# Designing a helical minibinder against flavodoxin

The target is a flavodoxin from Desulfovibrionaceae: MNVIALNGSPRKKNWNTVSLLEHALAGAASQGAETELVHLYDLKFSGCISCFACKKLDRKKRCVCAVKDDLTPVLERIASADALILGSPIYYGTETAAMRACFERLCFPYNPYAVDWKCEFGRVIPTALLYTMNISEEMIDSFGYRSHFSLMERTMAMHFGTCEVMLCTDTLQYSDYSKYESAKFDGVAKGKRHEEVFPQDCQRAYELGSRMARPLAG

The starting binder has 91 residues: GDDRDSFRKFYRKMYRRLARLLRRILKKKGWPYDEFLVDFAAWKLQQELKGQGIKDEREARRFFRNVKRAAKALKGDDFNMSKLLKELRKR

Here is the predicted structure of the unmutated complex.
């Protein structure tokens, strides 16, 4: 059993998104899964270039993105993965640019253009979306973020079978808020939340990874 | 096919053995721990083992000895994964 997590944060050692993904993978490993963590910002790749090669009737290349870059081997491993986790901070209401580019390349080859509208991934796997954000939970509705999370959940489920969304709010942006313009954010309150609540978020991520691996532990 | 399956089985075995080793170390040091801590620490050590390109039992035994030595060098009252990794990488 193989569980792949994609990190959309530009900060590889960011104790928000990366830490949640690492704990989720540890949860999966505790159930006997093999795990892989991919840092998207280490890769040189583009999003979809609208070439439509993946839709051509040449059966050798069907459902495979024709673009060749650092993402190509990652997409190949995902095609045979048993579970998939996407983790990203929320930038301007959505995933990071790297995660959005990856998502286009991941999903479009499997998007059905056939008359029968069958999803081209061909099997059902558990998926998860782990989101970090600097806003509080109370602000999610007023910022309209829930409609994006719902769309992503449905899209992942449509392409891969199931999807679970985990939200981690009020995350730290800075290690020292006194060094940055941050009047909109209470750095003391965020530091306190990080010390008191973020370990609980890591526990939740660990439990999520454990659940995703348990039904597939053979 | 079979080669990928062998490496997956090897790394699962290494994860379980690292978890057992960590429990022994933490008990011996008298540091507080739960299975959440052990599983996370074992996962981080497995990633370190993979990052060093270790693919067989002989190299893994050397890695395990180095984990034991690194853990013995740690000071304080509780476990810190970052300090363990830093100490391990000196070896």
């Amino acid at each position: 059993m193989n569980v792949i997590a994609l990190n959309g944060s530009p900060r590889k050692k960011n104790w928000n998104t990366v830490s949640l993904l690492e704990h989720a993978l540890a949860g999966a490993a505790s159930q006997g899964a093999e795990t892989e963590l991919v840092h998207l910002y280490d890769l040189k790749f583009s999003g979809c270039i609208s070439c439509f090669a993946c839709k051509k009737l040449d059966r050798k290349k069907r459902c495979v993105c024709a673009v060749k870059d650092d993402l190509t081997p990652v997409l190949e491993r995902i095609a045979s993965a048993d579970a998939l986790i996407l983790g990203s901070p929320i930038y301007y209401g959505t995933e990071t640019a790297a995660m959005r580019a990856c998502f286009e390349r991941l999903c479009f080859p499997y998007n059905p253009y056939a008359v029968d509208w069958k999803c081209e991934f061909g099997r059902v796997i558990p998926t998860a979306l782990l989101y970090t954000m600097n806003i509080s939970e109370e602000m999610i509705d007023s910022f309209g973020y829930r409609s994006h999370f719902s769309l992503m959940e449905r899209t992942m489920a449509m392409h891969f079978g199931t999807c679970e969304v985990m939200l981690c709010t009020d995350t730290l942006q800075y290690s020292d808020y006194s060094k940055y313009e941050s009047a909109k954010f209470d750095g003391v309150a965020k530091g306190k939340r990080h010390e008191e609540v973020f370990p609980q978020d890591c526990q939740r991520a660990y439990e999520l990874g454990s659940r995703m691996a348990r039904p597939l532990a053979g | 096919g079979d080669d990928r399956d062998s490496f997956r089985k090897f790394y699962r075995k290494m994860y379980r053995r690292l978890a057992r080793l960590l429990r022994r170390i933490l008990k011996k040091k008298g540091w507080p721990y739960d299975e959440f801590l052990v599983d996370f620490a074992a996962w981080k050590l497995q990633q370190e083992l993979k990052g060093q390109g270790i693919k067989d039992e002989r190299e893994a035994r050397r890695f395990f000895r180095n984990v034991k030595r690194a853990a013995k060098a740690l000071k304080g009252d509780d476990f810190n994964m970052s300090k363990l990794l830093k100490e391990l990488r000196k070896r």

The site combines a target helix running through Glu22, His23, Ala26, Ala29 and Ser30, a strand carrying Glu34 and Thr35, and another helix bearing Cys202, Gln203 and Tyr206. The binder meets it with helices 1 and 2.

All structures and outcomes here are computed predictions, not measurements. Mutations are always in the binder, and each round starts from, and is compared with, the best design so far.

## Round 1: D39I, F40L

Binder Asp39 touches target Ser30 and hydrogen-bonds to Tyr206, while Phe40 lies against target Glu22, His23 and Ala26. Changing both is predicted to be severely damaging. No reliable pose emerges, perhaps because a hydrogen bond and a flat ring disappear together.

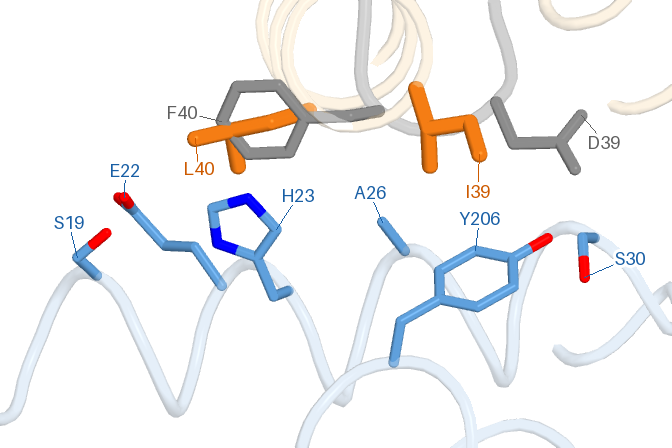
F40L and D39I near target Glu22, His23 and Tyr206, with old side chains gray, new ones orange and target residues blue. Throughout, dashed lines are the polar contacts of just the one model drawn; the description keeps to bonds found in a majority of the models.

## Round 2: R12I, D39Q, Q47T

Arg12 rests on target Gly32, Asp39 bonds to target Tyr206, and Gln47 grazes target Thr35. The trio is predicted to be damaging. Gln39 keeps its neighbours but loses the hydrogen bond, Ile12 only skims the surface, and Thr47 has no lasting contact. Any of these losses could contribute.

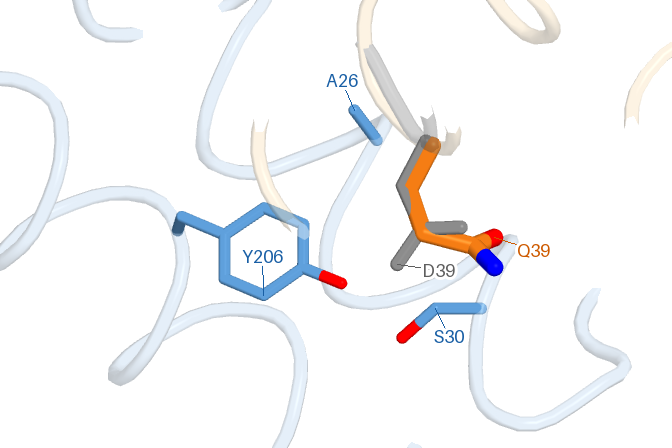
D39Q beside target Ala26, Ser30 and Tyr206.

## Round 3: Y11P, R12Q, K44L

Tyr11 brushes target Glu34, Arg12 meets target Gly32, and Lys44 forms a salt bridge with target Glu22. Heavy damage is predicted, and the binder cannot be placed with confidence. Proline may disrupt helix 1, and leucine cannot replace the charge pair.

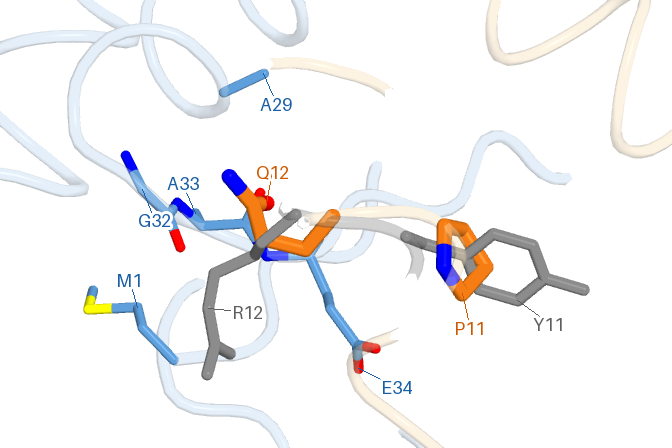
R12Q and Y11P near target Gly32, Ala33 and Glu34.

## Round 4: R8H, R12Y, F40Y

Arg8 contacts target Glu34, Arg12 target Gly32, and Phe40 the target's Glu22 helix. This set is predicted to be very damaging. His8 and Tyr12 keep the same partners, and Tyr40 gains a hydrogen bond to target Glu22 but leaves Ala26. Asp39 also loses target Ser30. Such modest shifts do not explain so large a drop.

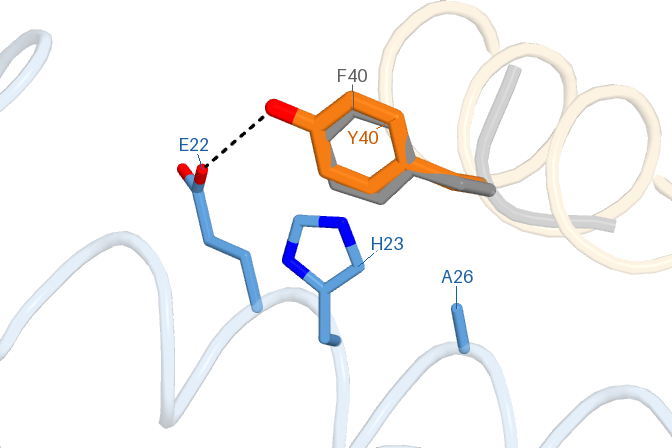
F40Y beside target Glu22, His23 and Ala26.

## Round 5: Y15L, K44E, Q47S

Tyr15 covers target Ala29 and Ser30, Lys44 pairs with target Glu22, and Gln47 lightly meets target Thr35. The changes are predicted to be strongly damaging, leaving no dependable pose. Glu44 would put acid against acid, and Leu15 offers less surface than a ring.

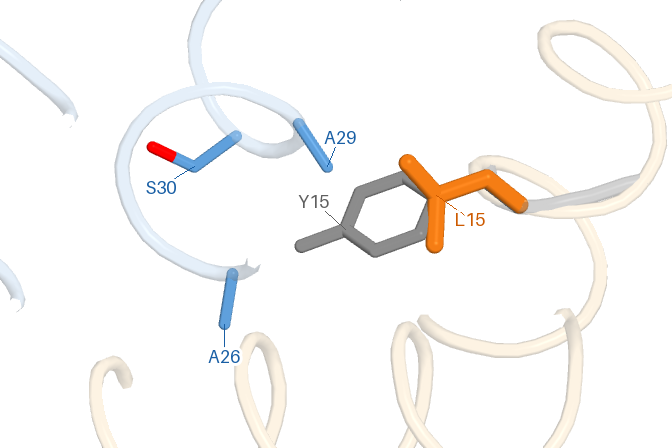
Y15L, overlaid on the earlier pose, near target Ala26, Ala29 and Ser30.

## Round 6: Y15R, D39E, F40W

Tyr15, Asp39 and Phe40 together line the target helix from Glu22 to Ser30. Replacing them is predicted to be highly damaging, and the pose becomes uncertain. The longer or bulkier side chains may not fit against this helix.

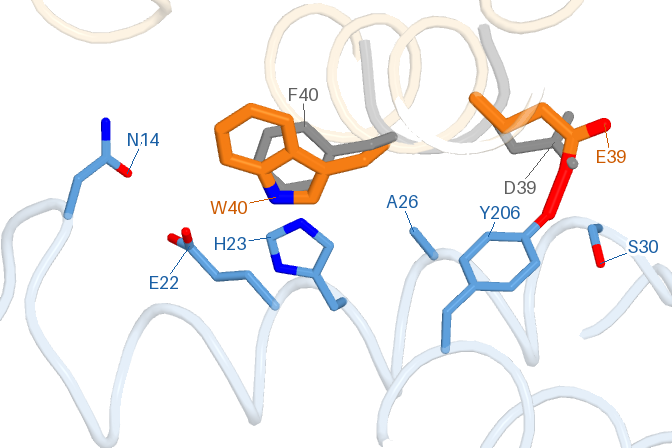
F40W and D39E near target Glu22, His23, Ser30 and Tyr206.

## Round 7: Y15F, S82D

Tyr15 sits over target Ala29 and Ser30, while Ser82, in helix 4, has no consistent partner. The pair is predicted to be advantageous and is carried forward. Phe15 keeps the same contacts, Asp82 stays clear, and binder Arg4 now meets the like-charged target Arg77. Shedding a hydroxyl may suit the small nonpolar patch at Ala29, though neither mutation is tested alone.

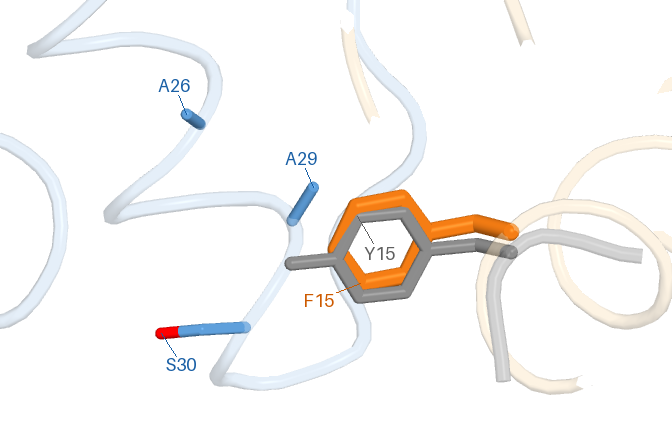
Y15F beside target Ala26, Ala29 and Ser30.

## Round 8: D39P, K44E

Asp39 and Lys44 make polar links to target Tyr206 and Glu22, respectively. The prediction is severe damage, with no trustworthy pose. Proline could distort helix 2, and Glu44 would again repel target Glu22.

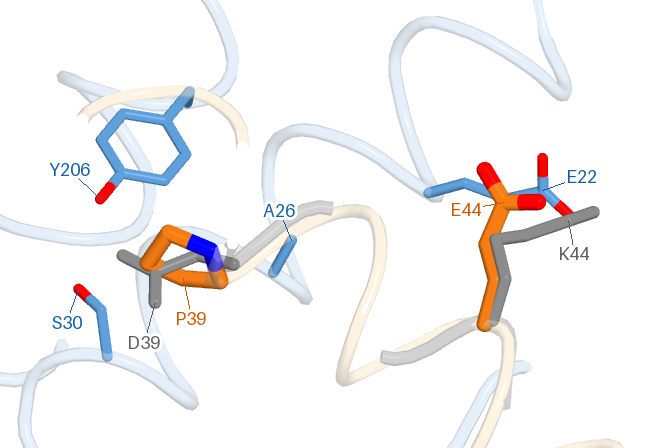
D39P and K44E, overlaid on the earlier pose, near target Glu22, Ser30 and Tyr206.

## Round 9: F36P, K44H

Phe36 nestles among target His23, Cys202, Gln203 and Tyr206, and Lys44 pairs with target Glu22. These mutations are predicted to be tolerated but bring no gain, so they are not kept. Pro36 retains only target Tyr206, while His44 hydrogen-bonds to target Glu22. Proline is often accommodated near the start of a helix, which may help here.

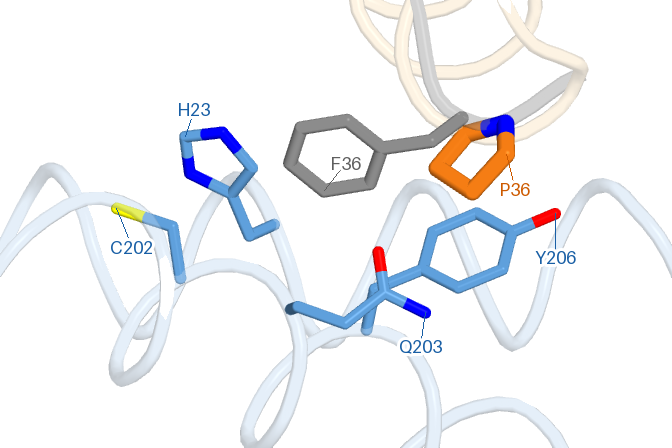
F36P near target His23, Cys202, Gln203 and Tyr206.

## Round 10: R4V, F15L, K50R

Arg4 lies by target Arg77, Phe15 covers target Ala29 and Ser30, and Lys50 bonds to target Glu34 and the Thr35 backbone. The combination is predicted to be very damaging. Val4 leaves the interface, and Arg50 keeps the salt bridge but not the backbone bond. Both Leu15 and Asp39 lose target Ser30, which may outweigh relief of the charge repulsion.

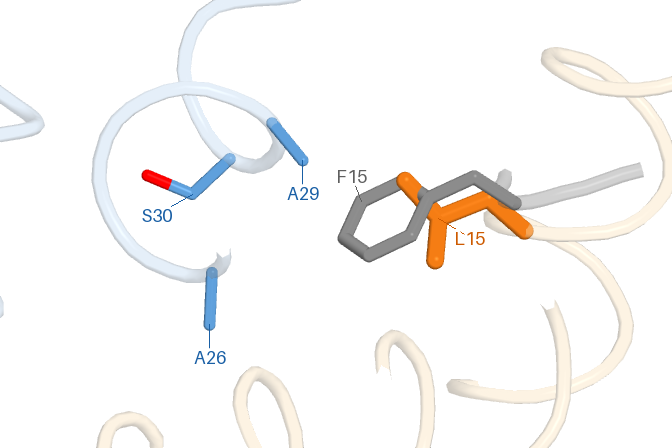
F15L beside target Ala26, Ala29 and Ser30.

## Round 11: D34P, F36Y, D78E

Asp34 and Asp78 are loop residues without regular target contact, while Phe36 sits between target His23 and Tyr206. This set is predicted to be advantageous and becomes the best design so far. Tyr36 keeps the same neighbours, Arg4 leaves target Arg77, and Asp39 leaves target Ser30. Pro34 and Glu78 stay off the target. Proline might stiffen the loop before helix 2, and tyrosine might suit its partly polar surroundings, but the credit cannot be divided.

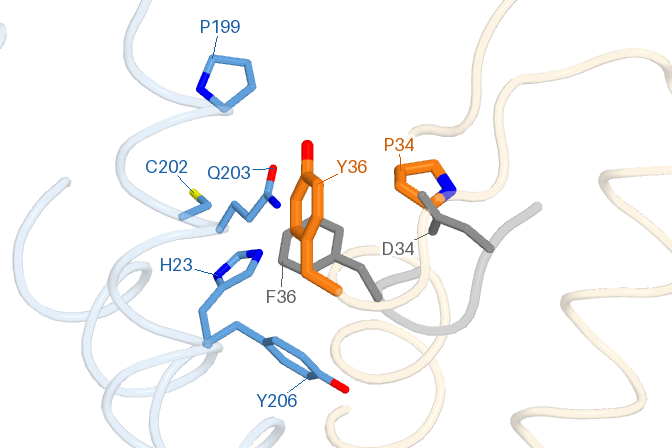
F36Y and D34P near target His23, Gln203 and Tyr206.

## Round 12: R12L, D39T, D82V

Arg12 contacts target Gly32, Asp39 bonds to target Tyr206, and Asp82 grazes target Asn14. Substituting them is predicted to be badly damaging. Leu12 hardly reaches the target and Val82 loses touch, yet Thr39 keeps the hydrogen bond and adds target Ala26 and Ser30. The contacts leave the size of the loss unexplained.

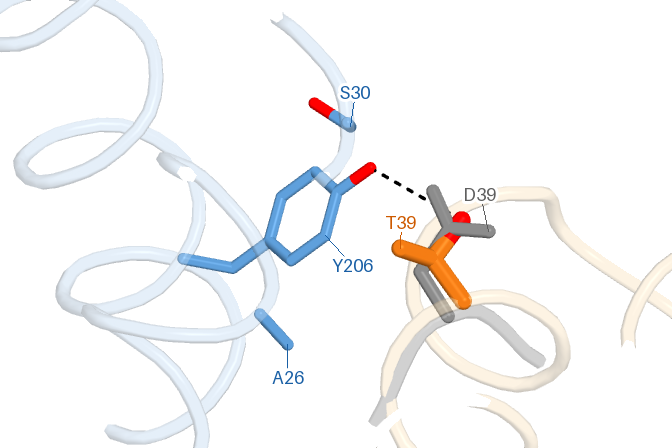
D39T beside target Ala26, Ser30 and Tyr206.

## Round 13: F40H, K44R

Phe40 lies against target Glu22 and His23, and Lys44 pairs with that same glutamate. The swap is predicted to be damaging. His40 hydrogen-bonds to target Glu22, but Arg44 only brushes it. Losing that salt bridge may outweigh gains elsewhere, including a bond from Tyr36 to the target Pro199 backbone.

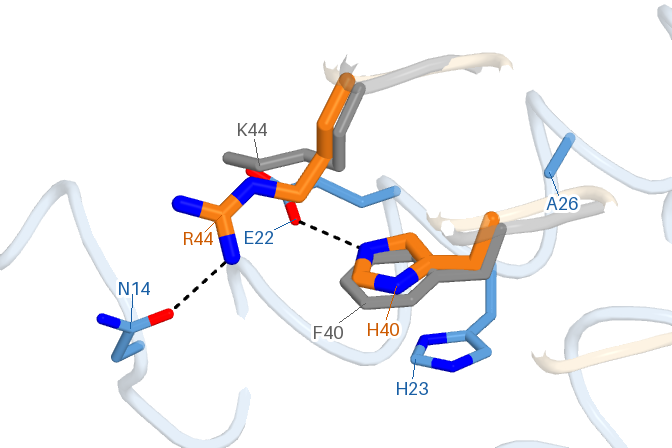
F40H and K44R near target Asn14, Glu22 and His23.

## Round 14: F15M, E35R, Y36E

Phe15 covers target Ala29 and Ser30, Glu35 skims target Tyr206, and Tyr36 reaches target His23, Cys202, Gln203 and Tyr206. A strongly damaging effect is predicted. Met15 loses target Ser30, Glu36 loses target His23 and Cys202, and Arg35 stays peripheral. Thinner packing at both former rings is a plausible cause.

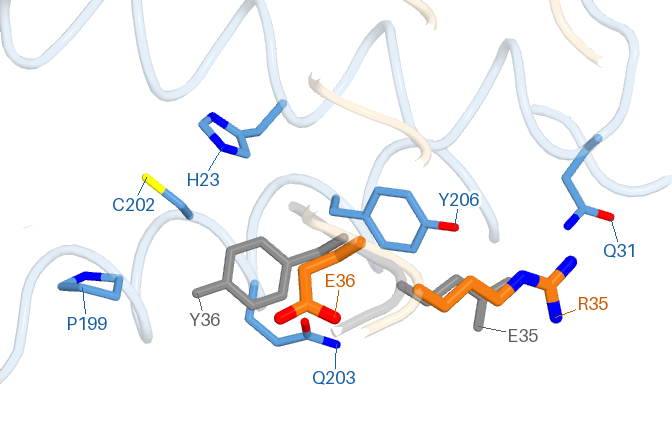
Y36E and E35R near target His23, Gln31, Gln203 and Tyr206.

## Round 15: R8Q, E35Y, Y36R

Arg8 now has a salt bridge to target Glu34, Glu35 grazes target Tyr206, and Tyr36 lies between the target helices. The changes are predicted to be damaging. Gln8 loses the bridge and Tyr35 remains marginal. Arg36 keeps the old neighbours and hydrogen-bonds to target His23, but partly burying its charge may be costly.

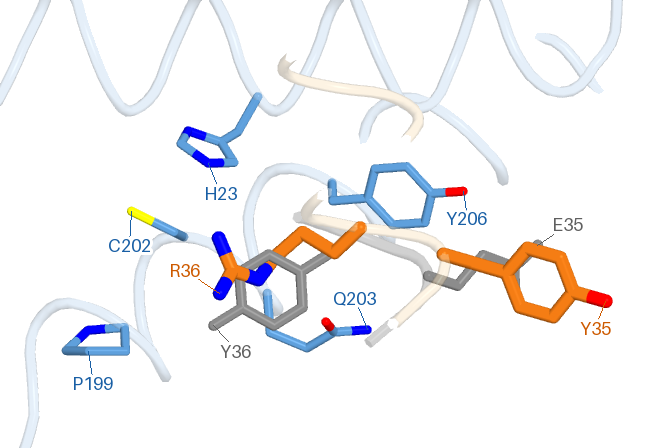
Y36R and E35Y near target His23, Cys202, Gln203 and Tyr206.

## Round 16: R8A, F40H, R69A

Arg8 pairs with target Glu34, Phe40 meets target Glu22 and His23, and Arg69, in helix 3, has no stable partner. This set is predicted to be tolerated, without improvement, and is not kept. Ala8 gives up the salt bridge, His40 bonds to target Glu22, and binder Arg89 moves away from the like-charged target Lys13. Gains and losses may cancel. Since His40 is accepted here, Arg44 is the likelier cause of the drop in round 13.

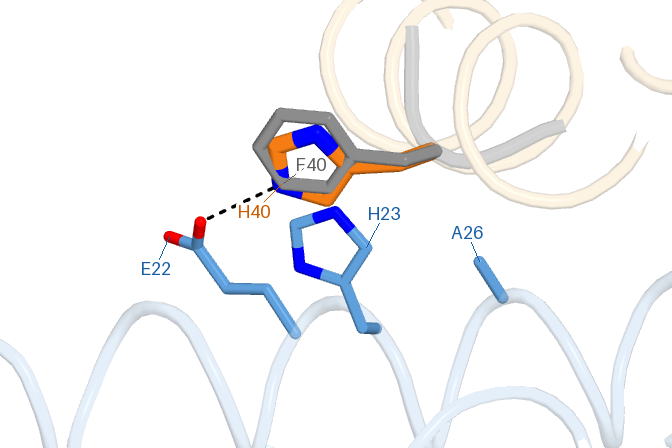
F40H beside target Glu22, His23 and Ala26.

## What this target wants

The best design overall comes from round 11 and carries Y15F, D34P, F36Y, D78E and S82D. It is predicted to be far better than the start, with a confidently modelled interface.

Final sequence: GDDRDSFRKFYRKMFRRLARLLRRILKKKGWPYPEYLVDFAAWKLQQELKGQGIKDEREARRFFRNVKRAAKALKGDEFNMDKLLKELRKR

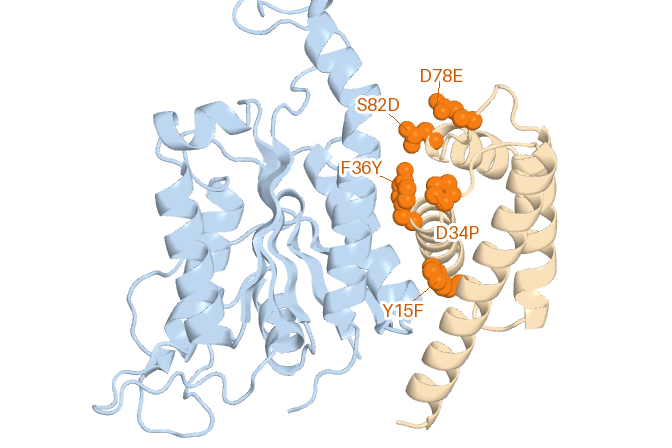
The final complex, with the target pale blue, the binder pale orange and side chains that differ from the start as orange spheres.

The predictions favor an aromatic binder face. Phe15 covers target Ala29 and Ser30, Tyr36 sits between target His23 and Tyr206, and Phe40 meets target Glu22 and His23. Trp43, never varied, spans target Glu22, Leu25 and Ala26 and hydrogen-bonds to Thr35. There is some latitude, since variants with Pro36 or His40 hold level.

Around those rings, the predictions favor Asp39 bonding to target Tyr206, Lys44 or possibly histidine facing target Glu22, and Arg12 over target Gly32. Arg8 pairs with target Glu34 but appears more dispensable.

They disfavor non-aromatic residues at binder position 15, charged ones at 36, an acid at 44, prolines in mid-helix, and every replacement tried at 12 or 39. Because all mutations come in groups, these preferences are inferences from combinations.